# A minibinder against peptidyl-prolyl cis-trans isomerase

The target is peptidyl-prolyl cis-trans isomerase.

Target sequence: MAAQQVIISTDKGNITMELYPDKMPVTVENFLKLANDGFYNGLKFHRVEHWVVQGGDPKGNGTGGPGWTIKLETHPEVKNVRGAVAMARSAHPDSAGSQFYILKTDAEWLDGQYAVFGNVTDGMDVVDKLDIGDKMNEVIVV

Starting binder sequence: QLSNEKLTEEEVEEVIEELVEYVKENEELVEFLKEMGGKPFSLTREEAIKFVEVLKGIIEDLDEEGDEKSERMVRKTYRLTNTVLDKYGIPI

The two are predicted to dock like this:
Amino acid sequence: MAAQQVIISTDKGNITMELYPDKMPVTVENFLKLANDGFYNGLKFHRVEHWVVQGGDPKGNGTGGPGWTIKLETHPEVKNVRGAVAMARSAHPDSAGSQFYILKTDAEWLDGQYAVFGNVTDGMDVVDKLDIGDKMNEVIVV
Amino acid sequence: QLSNEKLTEEEVEEVIEELVEYVKENEELVEFLKEMGGKPFSLTREEAIKFVEVLKGIIEDLDEEGDEKSERMVRKTYRLTNTVLDKYGIPI
Repeated sequence: MAAQQVIISTDKGNITMELYPDKMPVTVENFLKLANDGFYNGLKFHRVEHWVVQGGDPKGNGTGGPGWTIKLETHPEVKNVRGAVAMARSAHPDSAGSQFYILKTDAEWLDGQYAVFGNVTDGMDVVDKLDIGDKMNEVIVV
Repeated sequence: QLSNEKLTEEEVEEVIEELVEYVKENEELVEFLKEMGGKPFSLTREEAIKFVEVLKGIIEDLDEEGDEKSERMVRKTYRLTNTVLDKYGIPI
């Protein structure tokens, strides 16, 4: 069985995530493909707020993606809580591509509307220290 | 490098004036920007999402131009998008 663990390497430390391939199969498959292809390597967290960090945009300004989109997946057991990892998207539900966010605080108003596909299992202290422009050196599928 | 500083309502108005001048040939877009920029902290979430999508389209256009004025406008427009996204808790 393939490990569903991912490590984001940053200059401030590592962020370890557990993904949910059984609940979020399309979303996890897309994220793992991008990670394995090296798509995220060198990309920055272009948006850092008190409640969220967001990255995975090759343009670095919130407008980019991988050249395709995936359908919106939601699951009633998967919620936008601190440490949740989810796909960013535009207004269209089926518009997620490569951008994702990690919650620094609970954001229950997002539940049912954004594809939460994993959670941080180690390194939330790193997430809490991220600043705009901090880089994902690698995203490693474990 | 983009800034994480958030805009006040007065600063939003200033950015909107610049954006309106930039898109002045598109009357529909001018009207939309004036409407959203006149109530930047009183939007519905649907309005905020649409506003940010429009602003991101303008960022893309400005990035293609690449001169110093366009780069300054990108920075201001990006700050506006983040101000709206943070106000309304939206991860787009």

The structures and binding effects described here may be plausible, but all are computed predictions and none has been measured.

## The target's surface near W51 and S90

The first mutant carries D86Y in binder helix 4, and the modelled interface deteriorates sharply. In the starting design, D86 hydrogen bonds to target W51 and rests against target E49, although both acids are negatively charged. With tyrosine, the binder cannot be placed on the target with confidence. Removing the like-charge pairing might seem attractive, but the short aspartate and its hydrogen bond probably suit this spot better than a bulky ring. The starting design is kept.

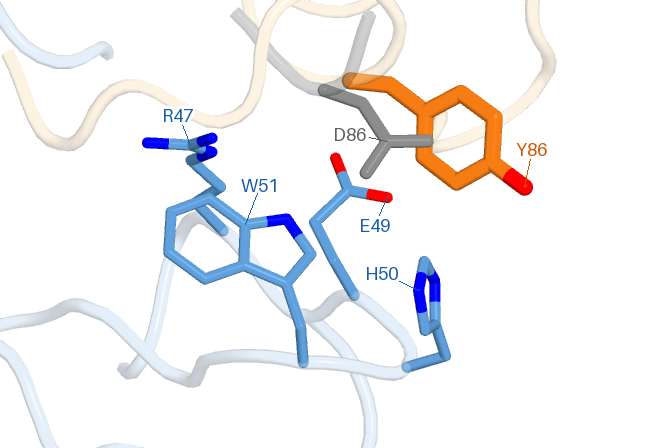
Binder substitution D86Y, with the old side chain in gray, the new one in orange and target residues R47, E49, H50 and W51 in blue. In every panel, a dashed line is a polar contact in that particular model; the discussion ignores those that don't recur across predictions.

With S42K, in a binder loop, the modelled interface improves. Neither serine nor lysine keeps up a contact with the target from this position. Elsewhere, binder I59 comes to lie against target T63, but the contacts do not show how the lysine helps. S42K is carried forward, and this mutant becomes the best design so far.

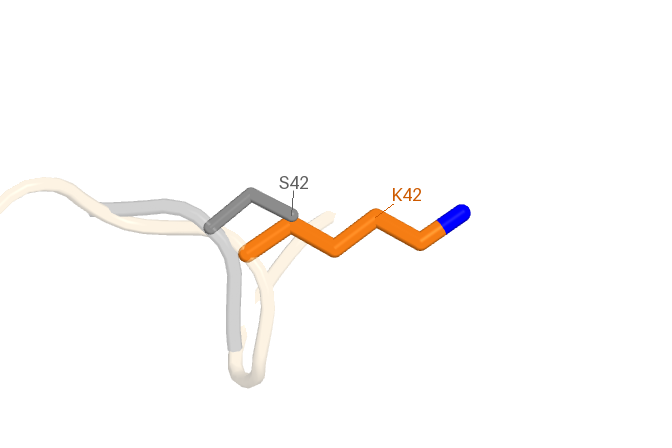
Binder substitution S42K, with no target residue near enough to be drawn.

E53D shortens an acidic side chain in binder helix 3 and leaves the modelled interface essentially unchanged. The glutamate lies against target S90 and A91 and hydrogen bonds to the A91 backbone, whereas aspartate only touches A91. Binder R45 picks up a contact with target W109, which may offset the shorter reach. E53 stays.

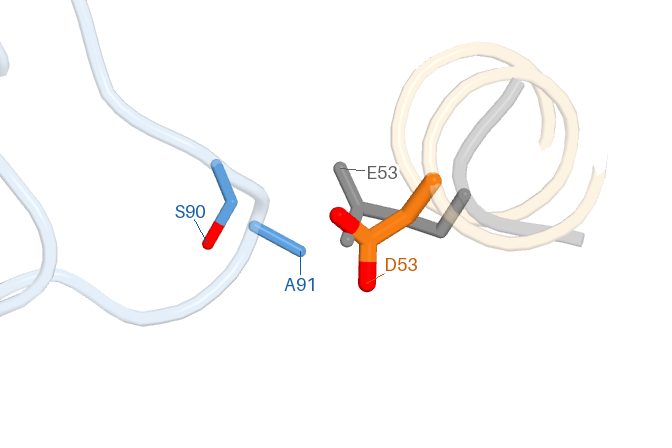
Binder substitution E53D beside target S90 and A91.

The modelled interface also holds steady with I92V, at the binder's C-terminus. Isoleucine touches target R89, S90 and Y114; valine gives up those contacts and hydrogen bonds to target Q54 through its backbone. Binder P91 gains a backbone-to-backbone hydrogen bond with target R89, and binder R45 meets target W109, while binder I59 leaves target T63. The gains and losses appear to cancel, and the substitution is not kept.

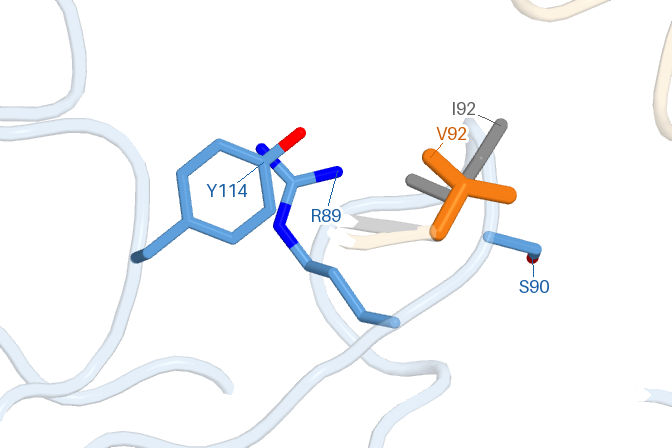
Binder substitution I92V with target R89, S90 and Y114.

## The binder's N-terminus and the contact with target R47

L2I, near the binder's N-terminus, makes no appreciable difference to the modelled interface. Leucine sits against target N61, while isoleucine only grazes target I132. Since giving up the N61 contact costs so little, this end of the chain probably bears little of the load. The best design so far retains L2.

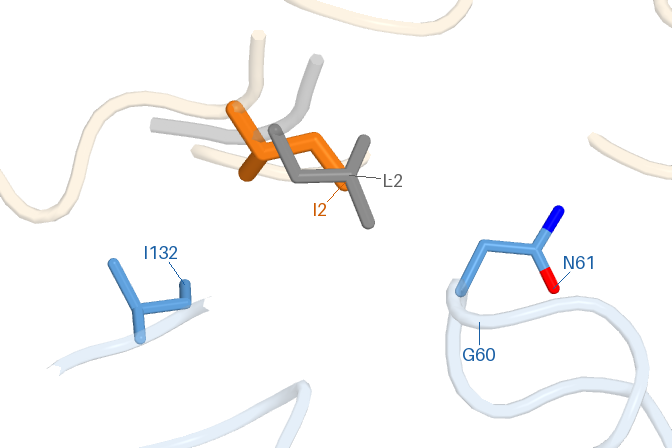
Binder substitution L2I with target G60, N61 and I132.

The next mutant has L85Q in binder helix 4, and the modelled interface improves. Both side chains lie against target R47, though the hydrogen bond from the leucine's backbone to R47 is absent with glutamine. Binder L2 also gains contacts with target H46 and I132. A flexible, polar side chain may be a better neighbor for a charged arginine than leucine is, even without a new hydrogen bond. L85Q joins S42K in the best design so far.

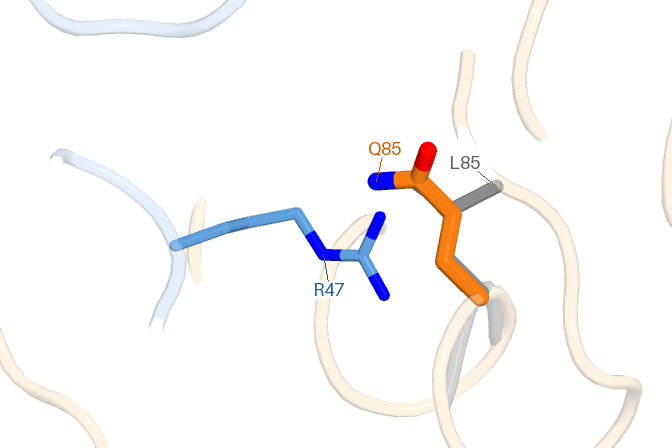
Binder substitution L85Q next to target R47.

## Binder helix 3 and the target loop around T63

When E60F is introduced in binder helix 3, the modelled interface deteriorates. Glutamate rests on target T63, but phenylalanine merely brushes target K59 and T63. Binder D63 loses its hydrogen bond to target N61, and binder L2 shifts from target H46 and I132 to N61. The ring seems to find no hydrophobic seat on this polar loop, and the substitution is dropped.

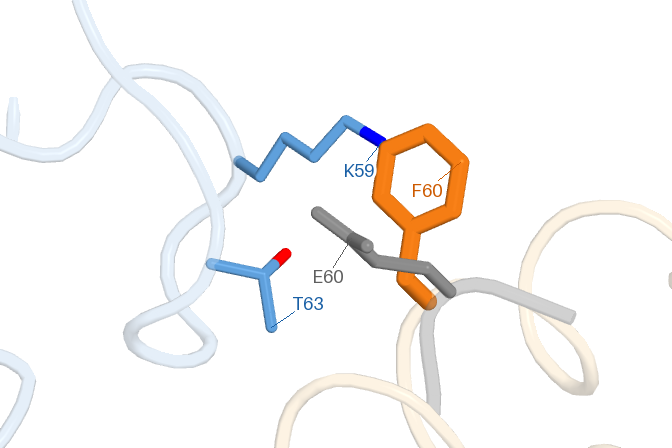
Binder substitution E60F with target K59 and T63.

K56T, one turn earlier in the same helix, causes the modelled interface to deteriorate severely. The long lysine lies along target G62 and T63 and hydrogen bonds to the G62 backbone. Threonine keeps only the T63 contact, presumably because it is too short to reach that backbone. Once again binder D63 loses its bond to target N61, and binder L2 moves from target H46 and I132 to N61. K56 is retained.

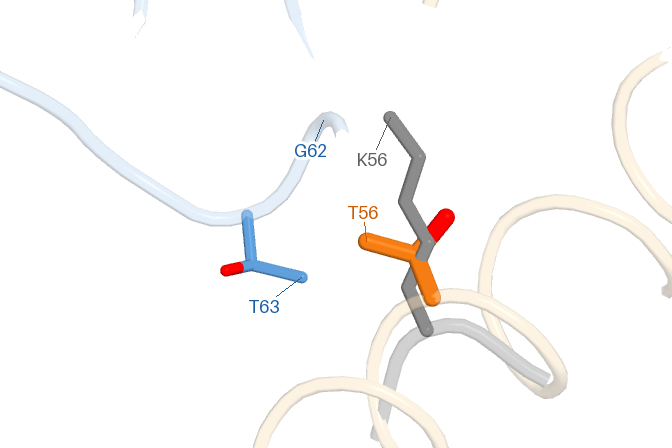
Binder substitution K56T beside target G62 and T63.

A large deterioration of the modelled interface follows I59S, also in helix 3. Isoleucine presses against target T63, whereas the serine mutant has no reliably predicted binding position. Serine offers much less nonpolar surface and is less favorable in a helix, so it could undermine the contact, the helix that presents it, or both. The best design so far keeps I59.

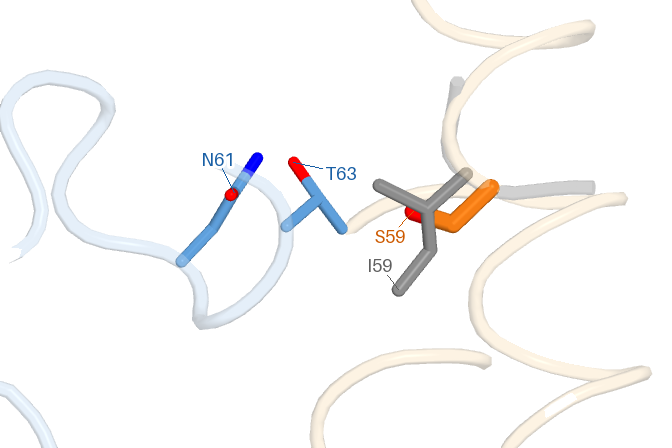
Binder substitution I59S with target N61 and T63.

## Binder helix 4 and the edges of the interface

Back in binder helix 4, Q85H makes the modelled interface deteriorate markedly. Locally, histidine looks adequate: it stays against target R47, as glutamine does, and adds a hydrogen bond to it, while binder Y78 gains a contact with target H46. However, the salt bridge from binder K6 to target E49 disappears, as do the contact of binder K56 with target G62 and the hydrogen bond from binder D86 to target W51. Fitting the rigid ring may shift the binder at the expense of those interactions. Q85 stays.

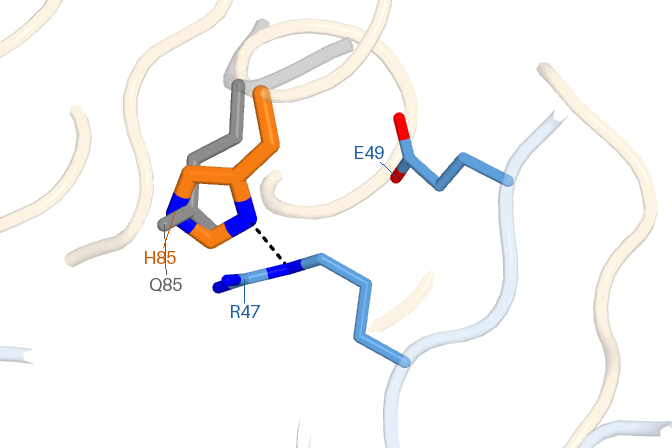
Binder substitution Q85H with target R47 and E49.

I92Q puts a polar side chain at the binder's C-terminus, and the modelled interface improves. In the best design so far, isoleucine touches target R89 and S90. Glutamine keeps the S90 contact and forms a backbone hydrogen bond to target Q54. Valine makes that bond too, with no net benefit, so the bond alone is an unlikely explanation; the amide side chain may simply suit this polar edge better. I92Q is carried forward with S42K and L85Q.

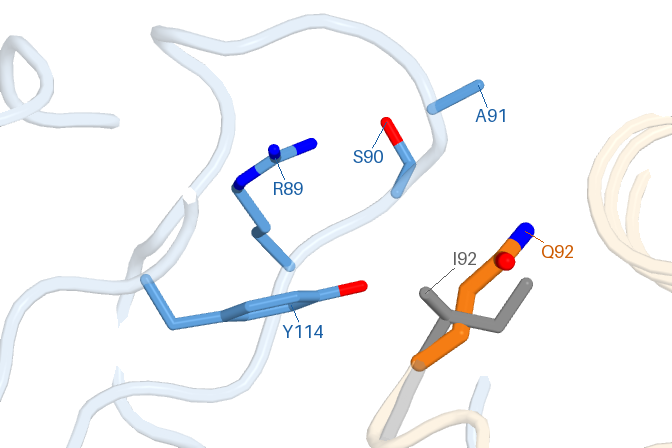
Binder substitution I92Q among target R89, S90, A91 and Y114.

With D86R in binder helix 4, the modelled interface deteriorates drastically. Arginine could in principle pair with target E49, but no dependable arrangement of the complex emerges. As with tyrosine, a much larger residue replaces the aspartate that hydrogen bonds to target W51. The two mutants together suggest that compact size and that bond matter more than relieving the nearby like charge. D86 remains.

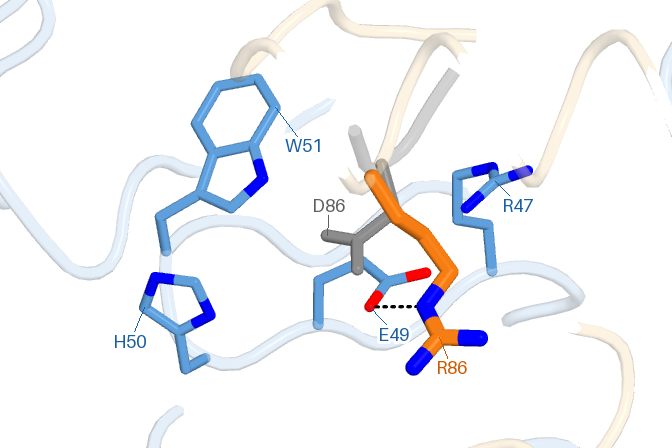
Binder substitution D86R with target R47, E49, H50 and W51.

The E53L mutant, in binder helix 3, shows a steep deterioration of the modelled interface. At this stage glutamate makes only glancing contact with target A91 and H92, and leucine is similarly marginal against target S90 and A91. These contacts do not account for so large an effect. Since aspartate is tolerated here in an earlier design, the position may need an acidic or at least polar residue. The substitution is discarded.

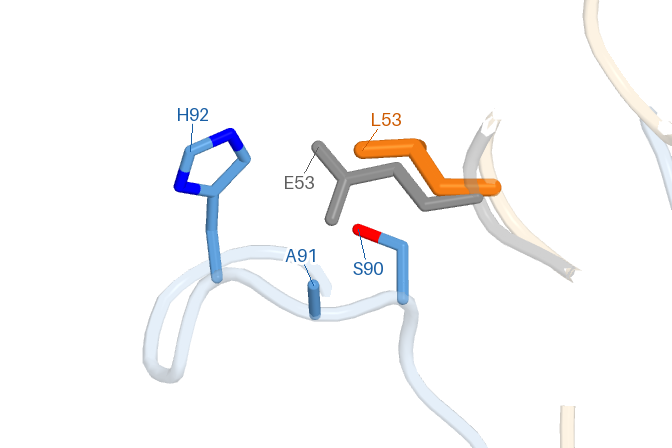
Binder substitution E53L near target S90, A91 and H92.

The modelled interface deteriorates with N4M, in the binder's N-terminal loop. Both asparagine and methionine lie against target I132, and binder Q92 even gains a contact with target R89, so the comparison offers no clear cause. In the starting design N4 hydrogen bonds to the backbone of target V48, and methionine may suffer from lacking that option. N4 is kept.

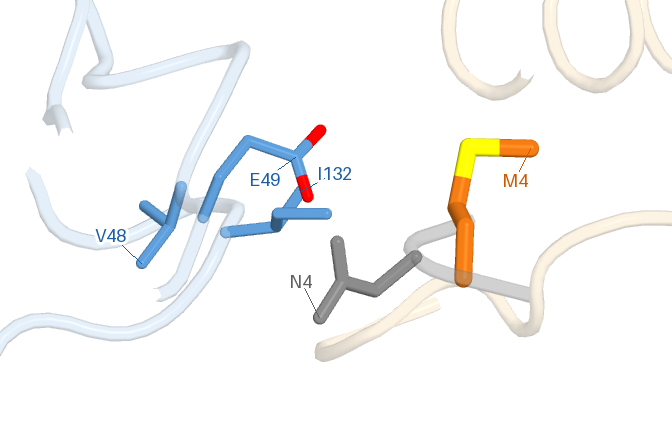
Binder substitution N4M with target V48, E49 and I132.

## The target's aromatic pocket and N61 loop

P91I changes the binder's C-terminal loop, and the modelled interface improves. Proline nestles against target Y101, L110 and Y114, with a backbone-to-backbone hydrogen bond to target R89. Isoleucine keeps that packing and extends it to target W51 and A88, while its backbone bonds to Y114 instead. In helix 4, binder Y78 meets target H46 and binder Q85 gains a hydrogen bond to target R47. The branched side chain probably fills this hydrophobic pocket more completely. P91I is added to the best design so far.

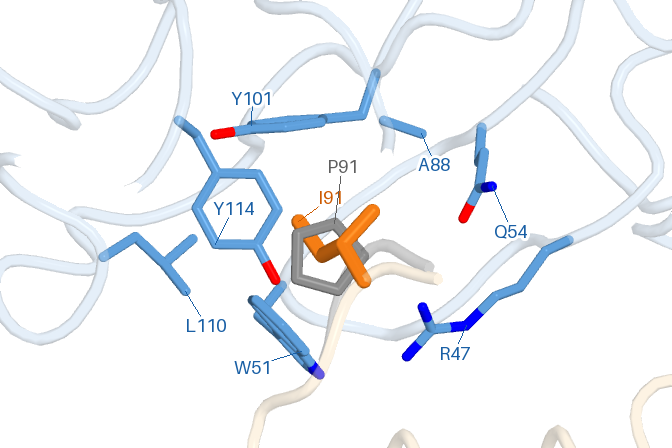
Binder substitution P91I among target R47, W51, Q54, A88, Y101, L110 and Y114.

At the same position, I91W makes the modelled interface deteriorate greatly. Isoleucine fits among target W51, A88, Y101, L110 and Y114, but with tryptophan the prediction settles on no trustworthy placement of the binder. A pocket that accommodates proline and isoleucine is probably too small for an indole ring, however hydrophobic. I91 is retained.

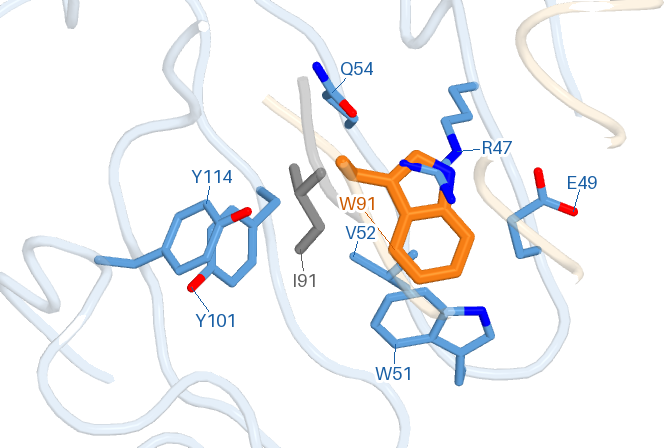
Binder substitution I91W, laid onto the earlier design's pose, with target R47, E49, W51, V52, Q54, Y101 and Y114.

For I59W, in binder helix 3, the modelled interface deteriorates substantially. Tryptophan touches target N61 and T63 just as isoleucine does. The losses lie in helix 4, where binder Y78 parts from target H46 and binder N82 from target R47. The large ring may wedge that helix away from the target. Together with the serine mutant, this suggests that position 59 needs a nonpolar side chain of moderate size. I59 stays.

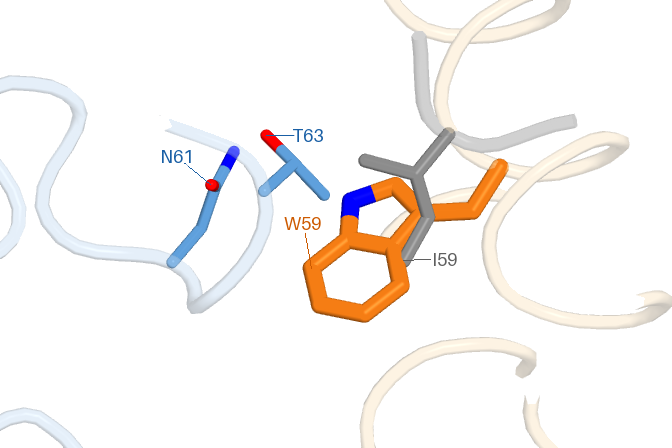
Binder substitution I59W beside target N61 and T63.

## The whole interface

The best design overall combines S42K, L85Q, P91I and I92Q. Its modelled interface is greatly improved over that of the starting design and is predicted with confidence.

Final binder sequence: QLSNEKLTEEEVEEVIEELVEYVKENEELVEFLKEMGGKPFKLTREEAIKFVEVLKGIIEDLDEEGDEKSERMVRKTYRLTNTVQDKYGIIQ

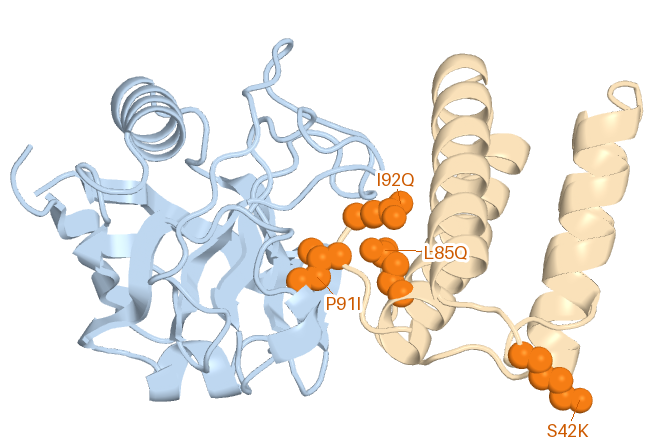
The whole final complex, with the target in pale blue, the binder in pale orange and the side chains that differ from the start as orange spheres.

The predictions favor a binder whose C-terminal loop places a medium-sized aliphatic residue, I91, in the pocket formed by target W51, A88, Y101, L110 and Y114. Backbone hydrogen bonds hold the loop around it, running from binder G89, I90, I91 and Q92 to target W109, R47, Y114 and Q54, respectively. At binder position 92, polar glutamine is preferred to isoleucine.

In helix 4, they favor a flexible, polar Q85 beside target R47 and a compact D86 that can hydrogen bond to target W51. The neighboring target E49 forms a salt bridge with binder K6. Binder Y78 and N82 add packing, though neither is tested by substitution.

In helix 3, the preferred residues are a long K56 that reaches the backbone of target G62, a moderately sized hydrophobic I59 against target N61 and T63, and acidic side chains at binder positions 53 and 60. Binder N4, which bonds to the backbone of target V48 in the final model, is also favored, as is binder K42 despite having no lasting target contact.

The predictions argue against large rings at binder positions 59, 60 and 91, histidine at 85, and bulky replacements for D86, even one that complements the target's charge. They also disfavor shortening binder K56 or I59 to a small polar residue, and exchanging binder N4 or E53 for a hydrophobic one.